The binder covered a largely helical surface of a Rap1a immunity protein domain-containing protein from Alphaproteobacteria, where a hydrophobic patch lay alongside an arginine and several glutamates. All structures and effects on binding described here were computed, not measured.

Target sequence: MIWPLMIAAIAVAAPAAKPLQGNGYPTEVSADYVLGCMAANGQTQDMLRRCACSIDTIAAVVPFETYEQAETILRMRQATGQAASLFRETPALKDVVDRLRAAQVEADFRCF

Starting sequence of the 70-residue minibinder: MNIIEEVKKQIKINEDNEEFLETSFDILSEMLDEAIKNPNESEKGKEFLKELIKVFGEAIVELKEKKAKQ

Structure prediction before any mutation:
């Protein structure tokens, strides 16, 4: 009976389903978020866990594509004049940023 | 509504504002240059930047042609 061998082969393959822990964002992006979060909140082990909880919570509801779009829009808002106004006030662009901000509010509630 | 289409509408309102168009184009171009060098940047993220740059670039070309006729 080949059944036991197939189960063993499947078990060996199961660790590759999702390599380890991860929120689906690139590691460097999540690490950068945590660095900024700890700079604002404190450099303790407890704060490291809370800031990691924060980006993991955000990533659970905000696809990385949306996160990237929000970062682009937020950088344009730091410009001056009409460029900043366009990227702040255009409804579809505001909606992208608002989705990220809503996720940040949820993460603050859950992790802090 | 499509994000790029809303940006095009807003550009039309300010299509004669050269500083606005060129500042936006230059900042977005710098972001794309950085994104191309970044292994963590997604293809969709780069595509979003390229679409924005195209919209502003086309508006700049149109403004320059309009001024050349004046």
């Amino acid at each position: 009976m080949i059944w036991p061998l197939m189960i063993a082969a499947i078990a060996v393959a199961a660790p590759a389903a999702k390599p380890l822990q991860g929120n689906g964002y690139p590691t460097e992006v999540s690490a950068d978020y945590v660095l900024g979060c700890m700079a604002a909140n404190g450099q303790t082990q407890d704060m490291l866990r809370r800031c990691a909880c924060s980006i993991d919570t955000i990533a659970a509801v905000v696809p990385f594509e949306t996160y990237e779009q929000a970062e682009t829009i937020l950088r344009m808002r730091q410009a001056t004049g009409q460029a900043a106004s366009l990227f702040r006030e255009t409804p579809a662009l505001k909606d992208v940023v608002d989705r990220l901000r809503a996720a940040q509010v949820e993460a603050d509630f859950r992790c802090f | 509504m499509n994000i790029i289409e809303e940006v095009k509408k807003q550009i039309k309102i300010n299509e004669d504002n050269e500083e606005f168009l060129e500042t936006s184009f230059d900042i977005l171009s710098e972001m794309l240059d950085e994104a191309i060098k970044n292994p963590n940047e997604s293809e969709k993220g780069k595509e979003f930047l390229k679409e924005l740059i195209k919209v502003f670039g086309e508006a700049i070309v149109e403004l320059k042609e309009k001024k050349a006729k004046q």

The binder's first helix lay against target Leu86, Thr90, Ala92 and Leu93, and its second crossed Thr72, Arg75, Met76, Gln82 and Ala83. The following loop met target Pro26, Glu28 and Glu68, while the third helix reached Glu65, Gln69, Thr72 and Phe87. Each step made one replacement in the parent sequence, meaning the best design up to that point, and was judged against it.

The first step put valine in place of Ile11, a first-helix residue that only grazed target Leu86. The modelled interaction got stronger, and Val11 entered the parent sequence. Valine, shorter by one carbon, made the same marginal contact, so the contacts did not explain the gain.

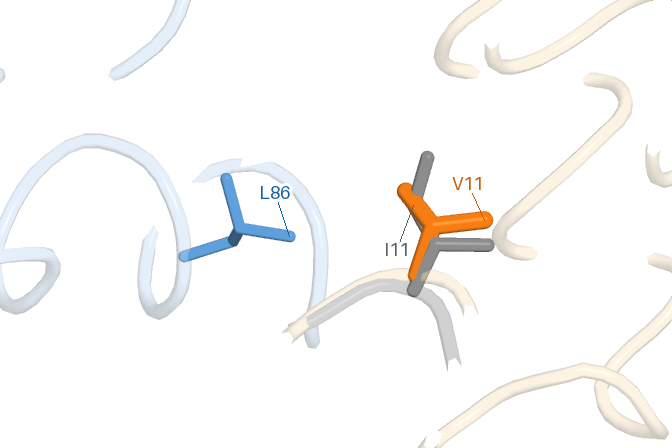
Valine in place of Ile11 near target Leu86, with the old side chain in gray, the new one in orange and the target in blue. The close-ups each come from a single predicted structure, whose polar contacts are dashed; the text goes by what most predictions agree on, which may be fewer bonds.

Next came isoleucine in place of Lys50, on the third helix, which had no stable contact with the target. The replacement was predicted to be harmless but of no clear benefit, and it was not kept. Isoleucine did not engage the target either, which probably explained the neutral result, although binder Met1 lost its contact with target Ala92.

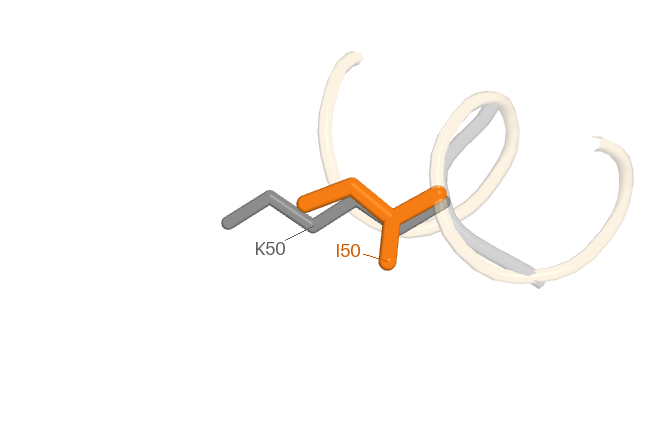
Isoleucine in place of Lys50, with no target residue near enough to be drawn.

Aspartate was then tried in place of Met31, which extended from the second helix over target Thr72, Arg75 and Met76. By the model, this variant was far less likely to bind. Asp31 touched only Arg75, forming a salt bridge, while binder Glu34 lost its own bridge to that arginine. The new ion pair apparently came at the expense of an existing one and could not make up for the lost nonpolar packing.

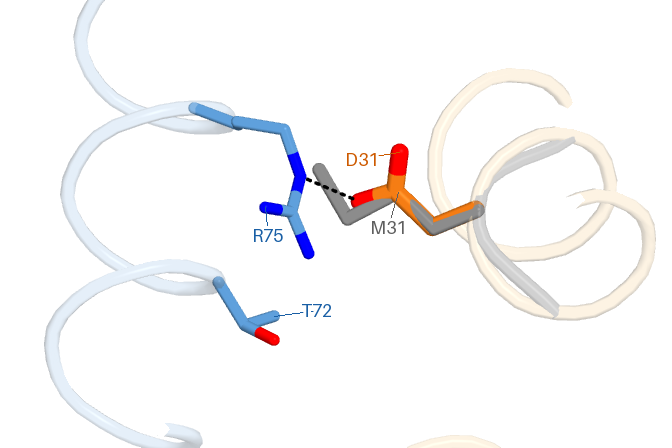
Aspartate in place of Met31 beside target Thr72 and Arg75, with the old binder overlaid on the new pose.

The following step placed lysine in place of Glu34, the second-helix residue paired with target Arg75. The modelled interaction became much weaker. Lys34 set a positive charge beside the arginine, and the hydrogen bond from binder Glu6 to the backbone of target Ala92 also disappeared. Turning an attraction into a repulsion was the likely cause.

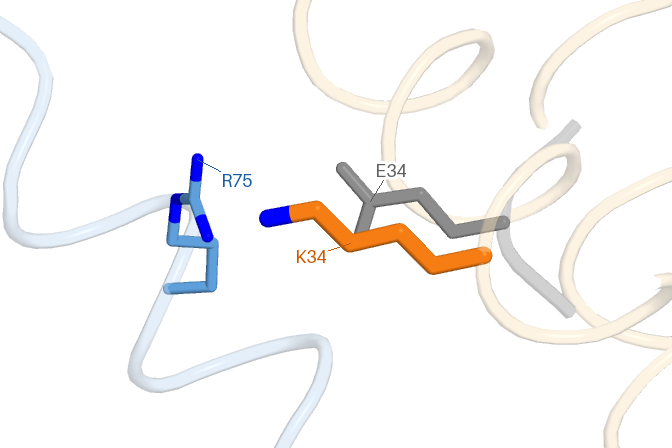
Lysine in place of Glu34, shown with target Arg75.

Leucine in place of Met31 offered a different hydrophobic side chain at the contact with target Thr72, Arg75 and Met76. This was predicted to be harmful, and methionine stayed. Leu31 held on to Arg75 alone, suggesting that a shorter, branched side chain could not follow the surface as flexible methionine did.

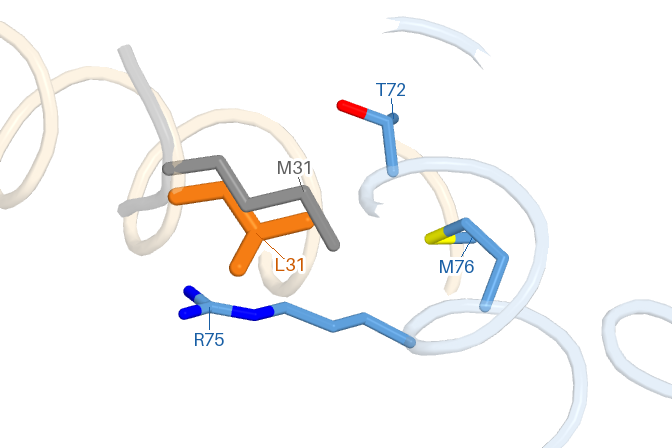
Leucine in place of Met31, with target Thr72, Arg75 and Met76.

Leucine was also tested in place of Glu34, the salt-bridge partner of target Arg75. The variant was less likely to bind, by the model. Leu34 found no lasting contact with the target. The penalty was smaller than with lysine, plausibly because leucine removed the attraction without adding a repulsion.

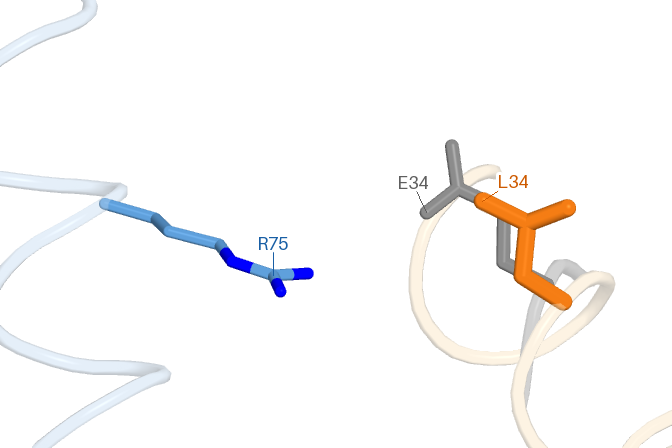
Leucine in place of Glu34, near target Arg75.

On the third helix, tyrosine was introduced in place of Phe48, whose ring rested on target Gln69 and Thr72. The modelled interaction weakened sharply. Tyr48 kept Gln69 but lost Thr72, and contacts along the first helix rearranged, with binder Val7 leaving target Leu93. The added hydroxyl may have been hard to accommodate without shifting the binder.

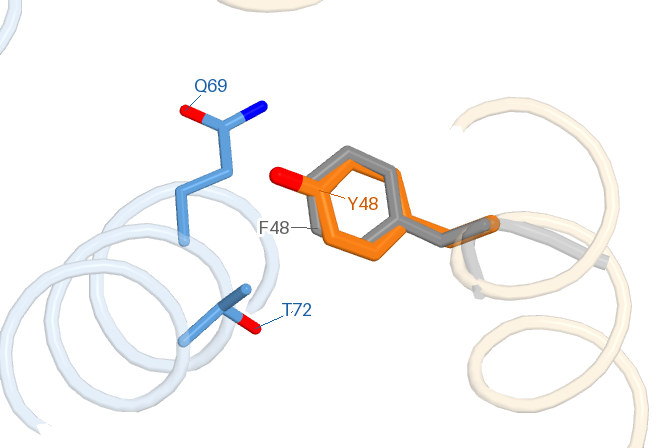
Tyrosine in place of Phe48 beside target Gln69 and Thr72, with the old binder superimposed on the new pose.

The next replacement was phenylalanine in place of Val7, which sat against target Leu93 from the first helix. It was predicted to be very harmful. The binder could no longer be placed reliably on the target, so its contacts were uncertain. One possibility was that the rigid ring was too bulky for the space valine had filled.

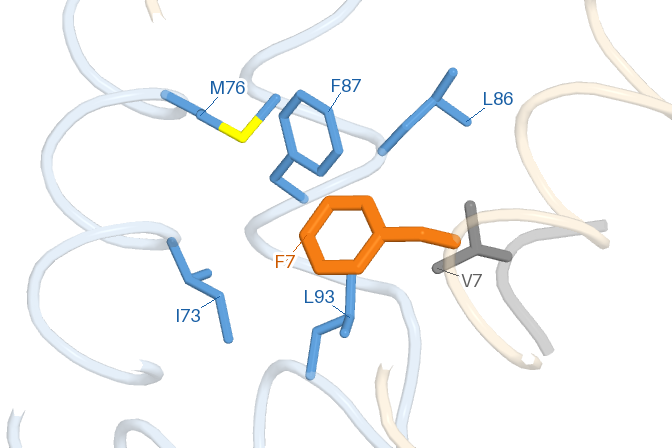
Phenylalanine in place of Val7, among target Ile73, Met76, Leu86, Phe87 and Leu93.

Glycine in place of Phe48 removed the side chain that lay on target Gln69 and Thr72. Binding became far less likely, by the model. Gly48 made no persistent contact, and the first helix lost its hydrogen bond to target Ala92. The missing ring was the probable cause, perhaps compounded by glycine's tendency to destabilize helices.

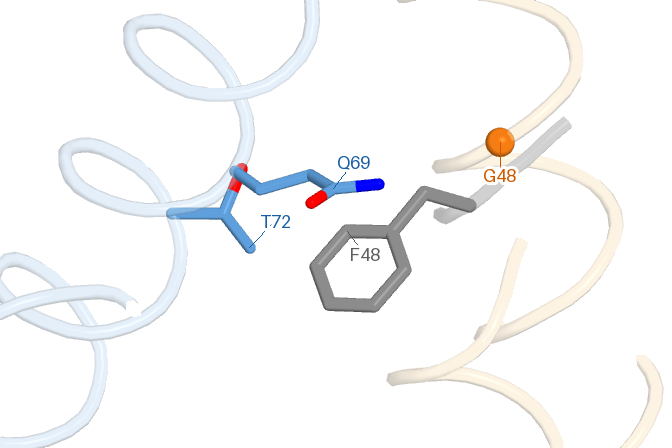
Glycine in place of Phe48, with target Gln69 and Thr72.

Isoleucine was then put in place of Leu28, a second-helix residue touching target Met76. The modelled interaction got much weaker, and no dependable bound arrangement emerged. The two residues are isomers, so shape presumably mattered: isoleucine branches closer to the backbone, which could have disturbed packing against the target or within the binder.

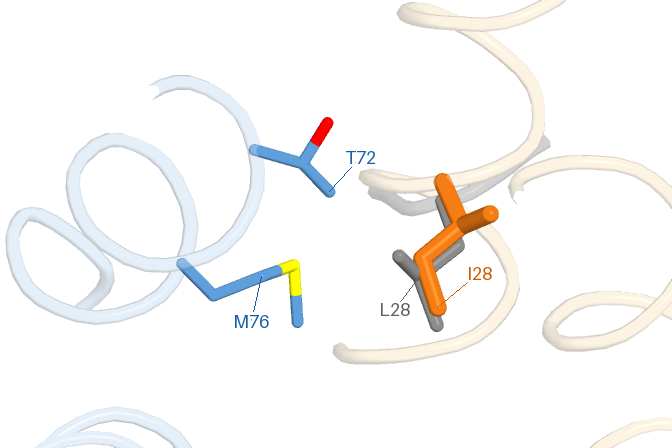
Isoleucine in place of Leu28, near target Thr72 and Met76.

Another step tried methionine in place of Val7, the neighbour of target Leu93. The replacement was predicted to be harmful. Met7 reached target Leu86 and Phe87 as well as Leu93, but binder Asn14 lost its contact with target Gln82. Together with the phenylalanine result, this suggested that a larger side chain here upset the seating of the helix, even when it touched more of the target.

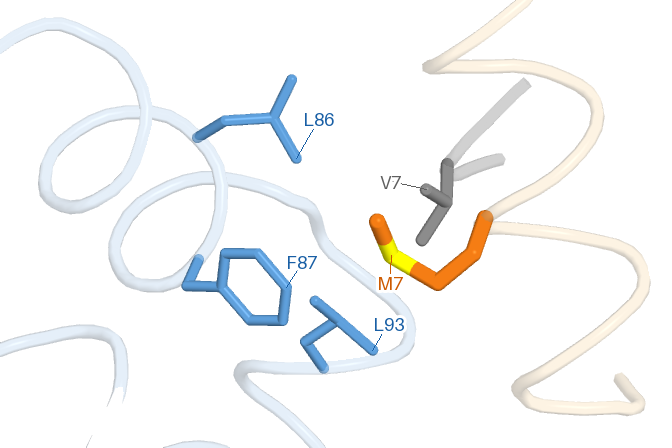
Methionine in place of Val7, with target Leu86, Phe87 and Leu93.

Leucine followed in place of Phe20, which met target Gln82, Ala83 and Leu86 from early in the second helix. By the model, the variant was more likely to bind, and it became the parent sequence. Leu20 kept Gln82 and Leu86, while binder Thr23 took over the contact with Ala83. Binder Asn17 formed a hydrogen bond to target Gln82 as Asn14 lost touch with it, and binder Gln10 gained a contact with target Thr90. The smaller side chain may have let its neighbours settle closer.

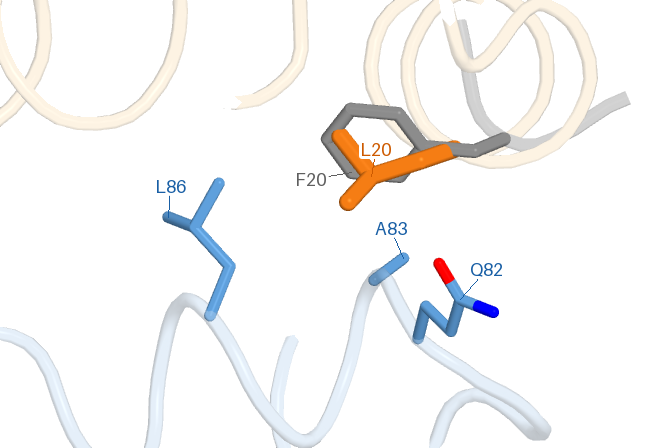
Leucine in place of Phe20, beside target Gln82, Ala83 and Leu86.

Serine was next tried in place of Glu6, a first-helix residue that leaned on target Ala92 and hydrogen-bonded to its backbone. This was predicted to be helpful, and Ser6 was carried forward. Serine preserved both interactions, so the contacts gave no clear reason for the gain. A short, neutral side chain might have made the bond at a lower cost in flexibility and desolvation.

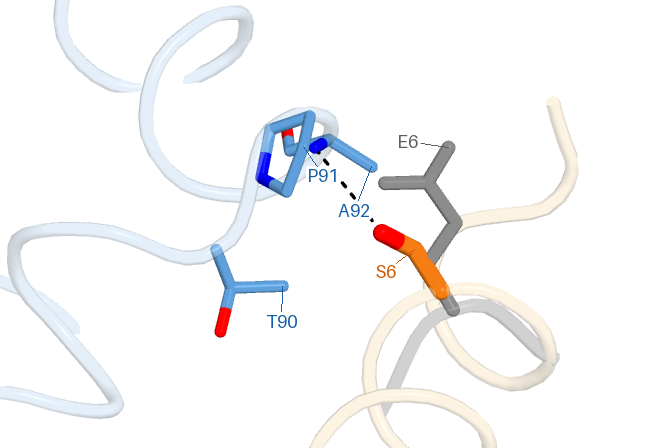
Serine in place of Glu6, with target Thr90, Pro91 and Ala92.

Asparagine in place of Met31 brought a neutral polar group to the position that lay over target Arg75 and Met76. The modelled interaction was greatly weakened. Asn31 hydrogen-bonded to Arg75, but the packing was gone, as was the salt bridge from binder Glu34. Like aspartate, asparagine seemed to compete for the arginine while leaving the nearby nonpolar surface uncovered.

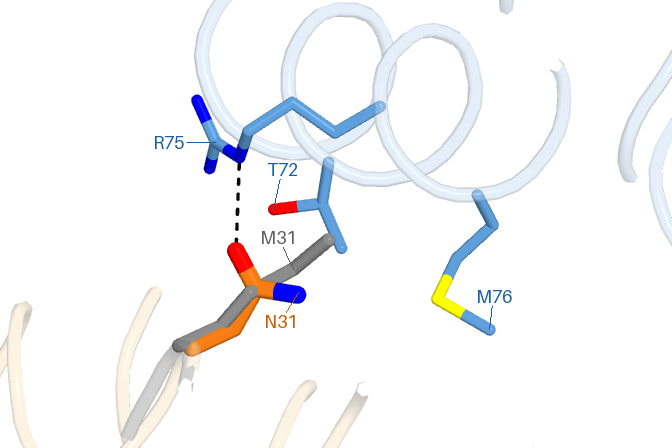
Asparagine in place of Met31, near target Thr72, Arg75 and Met76.

Tyrosine was then examined in place of Glu34, which formed the ion pair with target Arg75. The model made this variant less likely to bind. Tyr34 had no stable partner, and other contacts lapsed: binder Met31 with target Met76, binder Asn40 with target Pro26, and the backbone hydrogen bond from binder Ser42 to target Glu68. An aromatic ring was apparently no substitute for the negative charge.

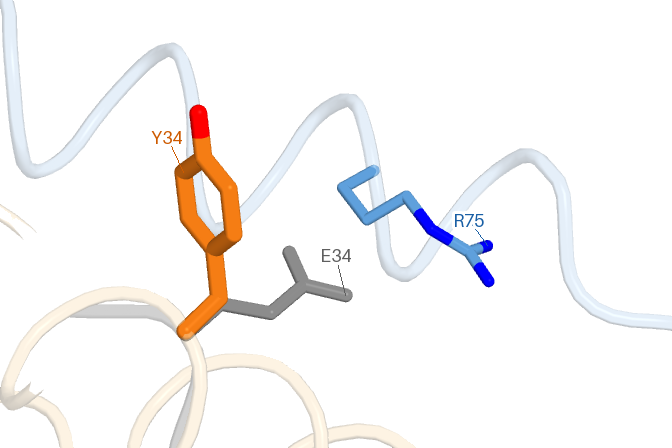
Tyrosine in place of Glu34, beside target Arg75.

A further step put asparagine in place of Phe48, at the contact with target Gln69 and Thr72. It was predicted to be strongly harmful. Asn48 merely brushed target Glu65, and binder Ser6 lost its hold on target Ala92. Tyrosine, glycine and asparagine had each altered the first helix's contacts, suggesting that phenylalanine helped to position the binder as a whole.

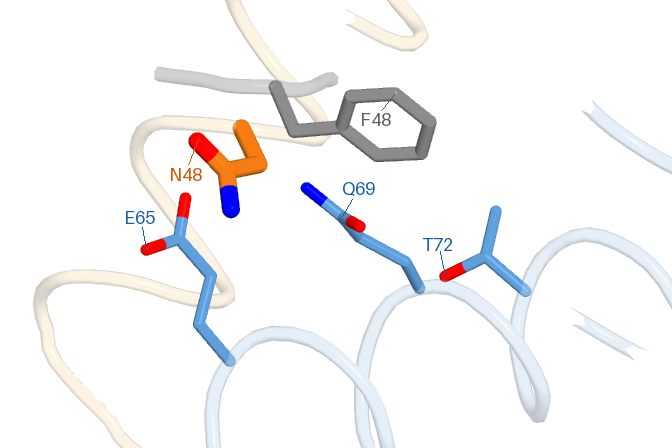
Asparagine in place of Phe48, with target Glu65, Gln69 and Thr72.

Tyrosine in place of Phe56 added a hydroxyl to the third-helix ring that lay against target Leu86 and Phe87. The variant was much less likely to bind, by the model, and its position on the target was too uncertain for contacts to be assigned. Burying a polar group in this hydrophobic patch was a plausible cause.

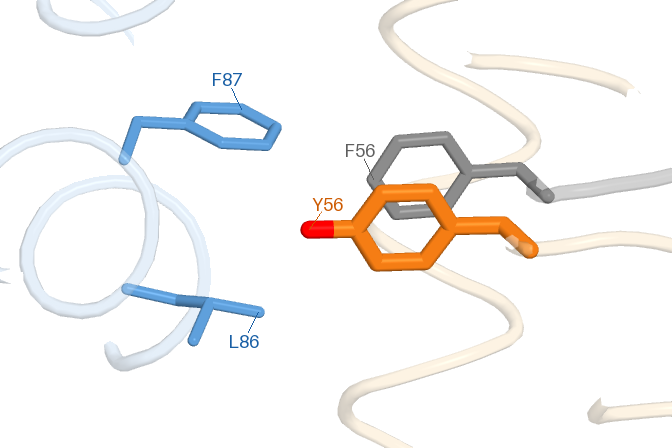
Tyrosine in place of Phe56, near target Leu86 and Phe87.

In the loop before the third helix, lysine was put in place of Glu41, whose negative charge sat close to that of target Glu68. The modelled interaction got stronger, and the replacement was kept. Lys41 rested against Glu68 without a defined salt bridge, so the benefit probably came from relieving repulsion and better matching the local charge.

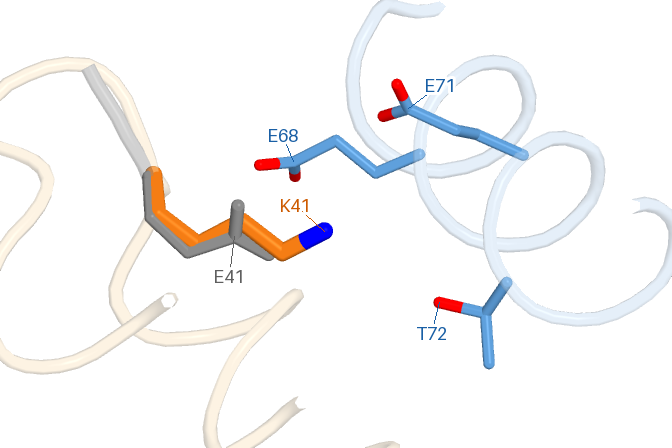
Lysine in place of Glu41, with target Glu68, Glu71 and Thr72.

That step produced the best design overall, which combined serine in place of Glu6, valine in place of Ile11, leucine in place of Phe20 and lysine in place of Glu41. Its interface was predicted with confidence, and its modelled interaction was far stronger than that of the starting design.

Final sequence: MNIIESVKKQVKINEDNEELLETSFDILSEMLDEAIKNPNKSEKGKEFLKELIKVFGEAIVELKEKKAKQ

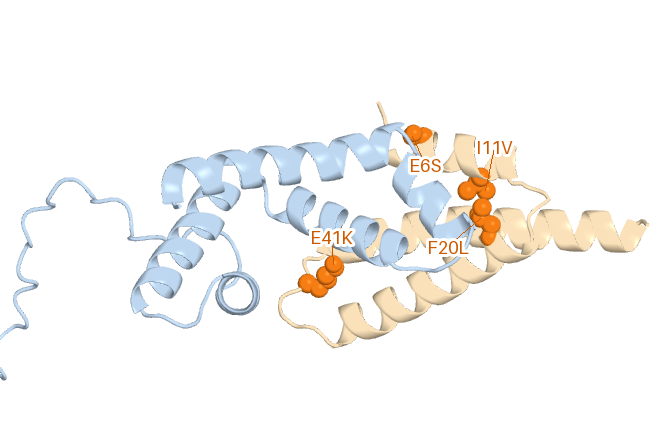
The final complex, with the target in pale blue, the binder in pale orange and the side chains that differ from the start as orange spheres.

Overall, the predictions favored closely fitted hydrophobic side chains on all three binder helices. These were a compact Val7 against target Leu93, Leu28 against target Met76, a long, flexible Met31 across target Arg75 and Met76, Phe48 on target Gln69 and Thr72, and Phe56 on target Leu86 and Phe87. They also favored complementary charges, with binder Glu34 facing target Arg75 and binder Lys41 beside target Glu68. Smaller residues were preferred at binder positions 6, 11 and 20, with Ser6 retaining the hydrogen bond to the backbone of target Ala92.

The predictions argued against extra bulk at binder position 7, isoleucine at 28, short polar or branched residues at 31, loss of the negative charge at 34, removal of the ring at 48, and a hydroxyl on the ring at either 48 or 56. New contacts alone were a poor guide, since an added salt bridge, hydrogen bond or hydrophobic contact could accompany a weaker modelled interaction when existing contacts were displaced.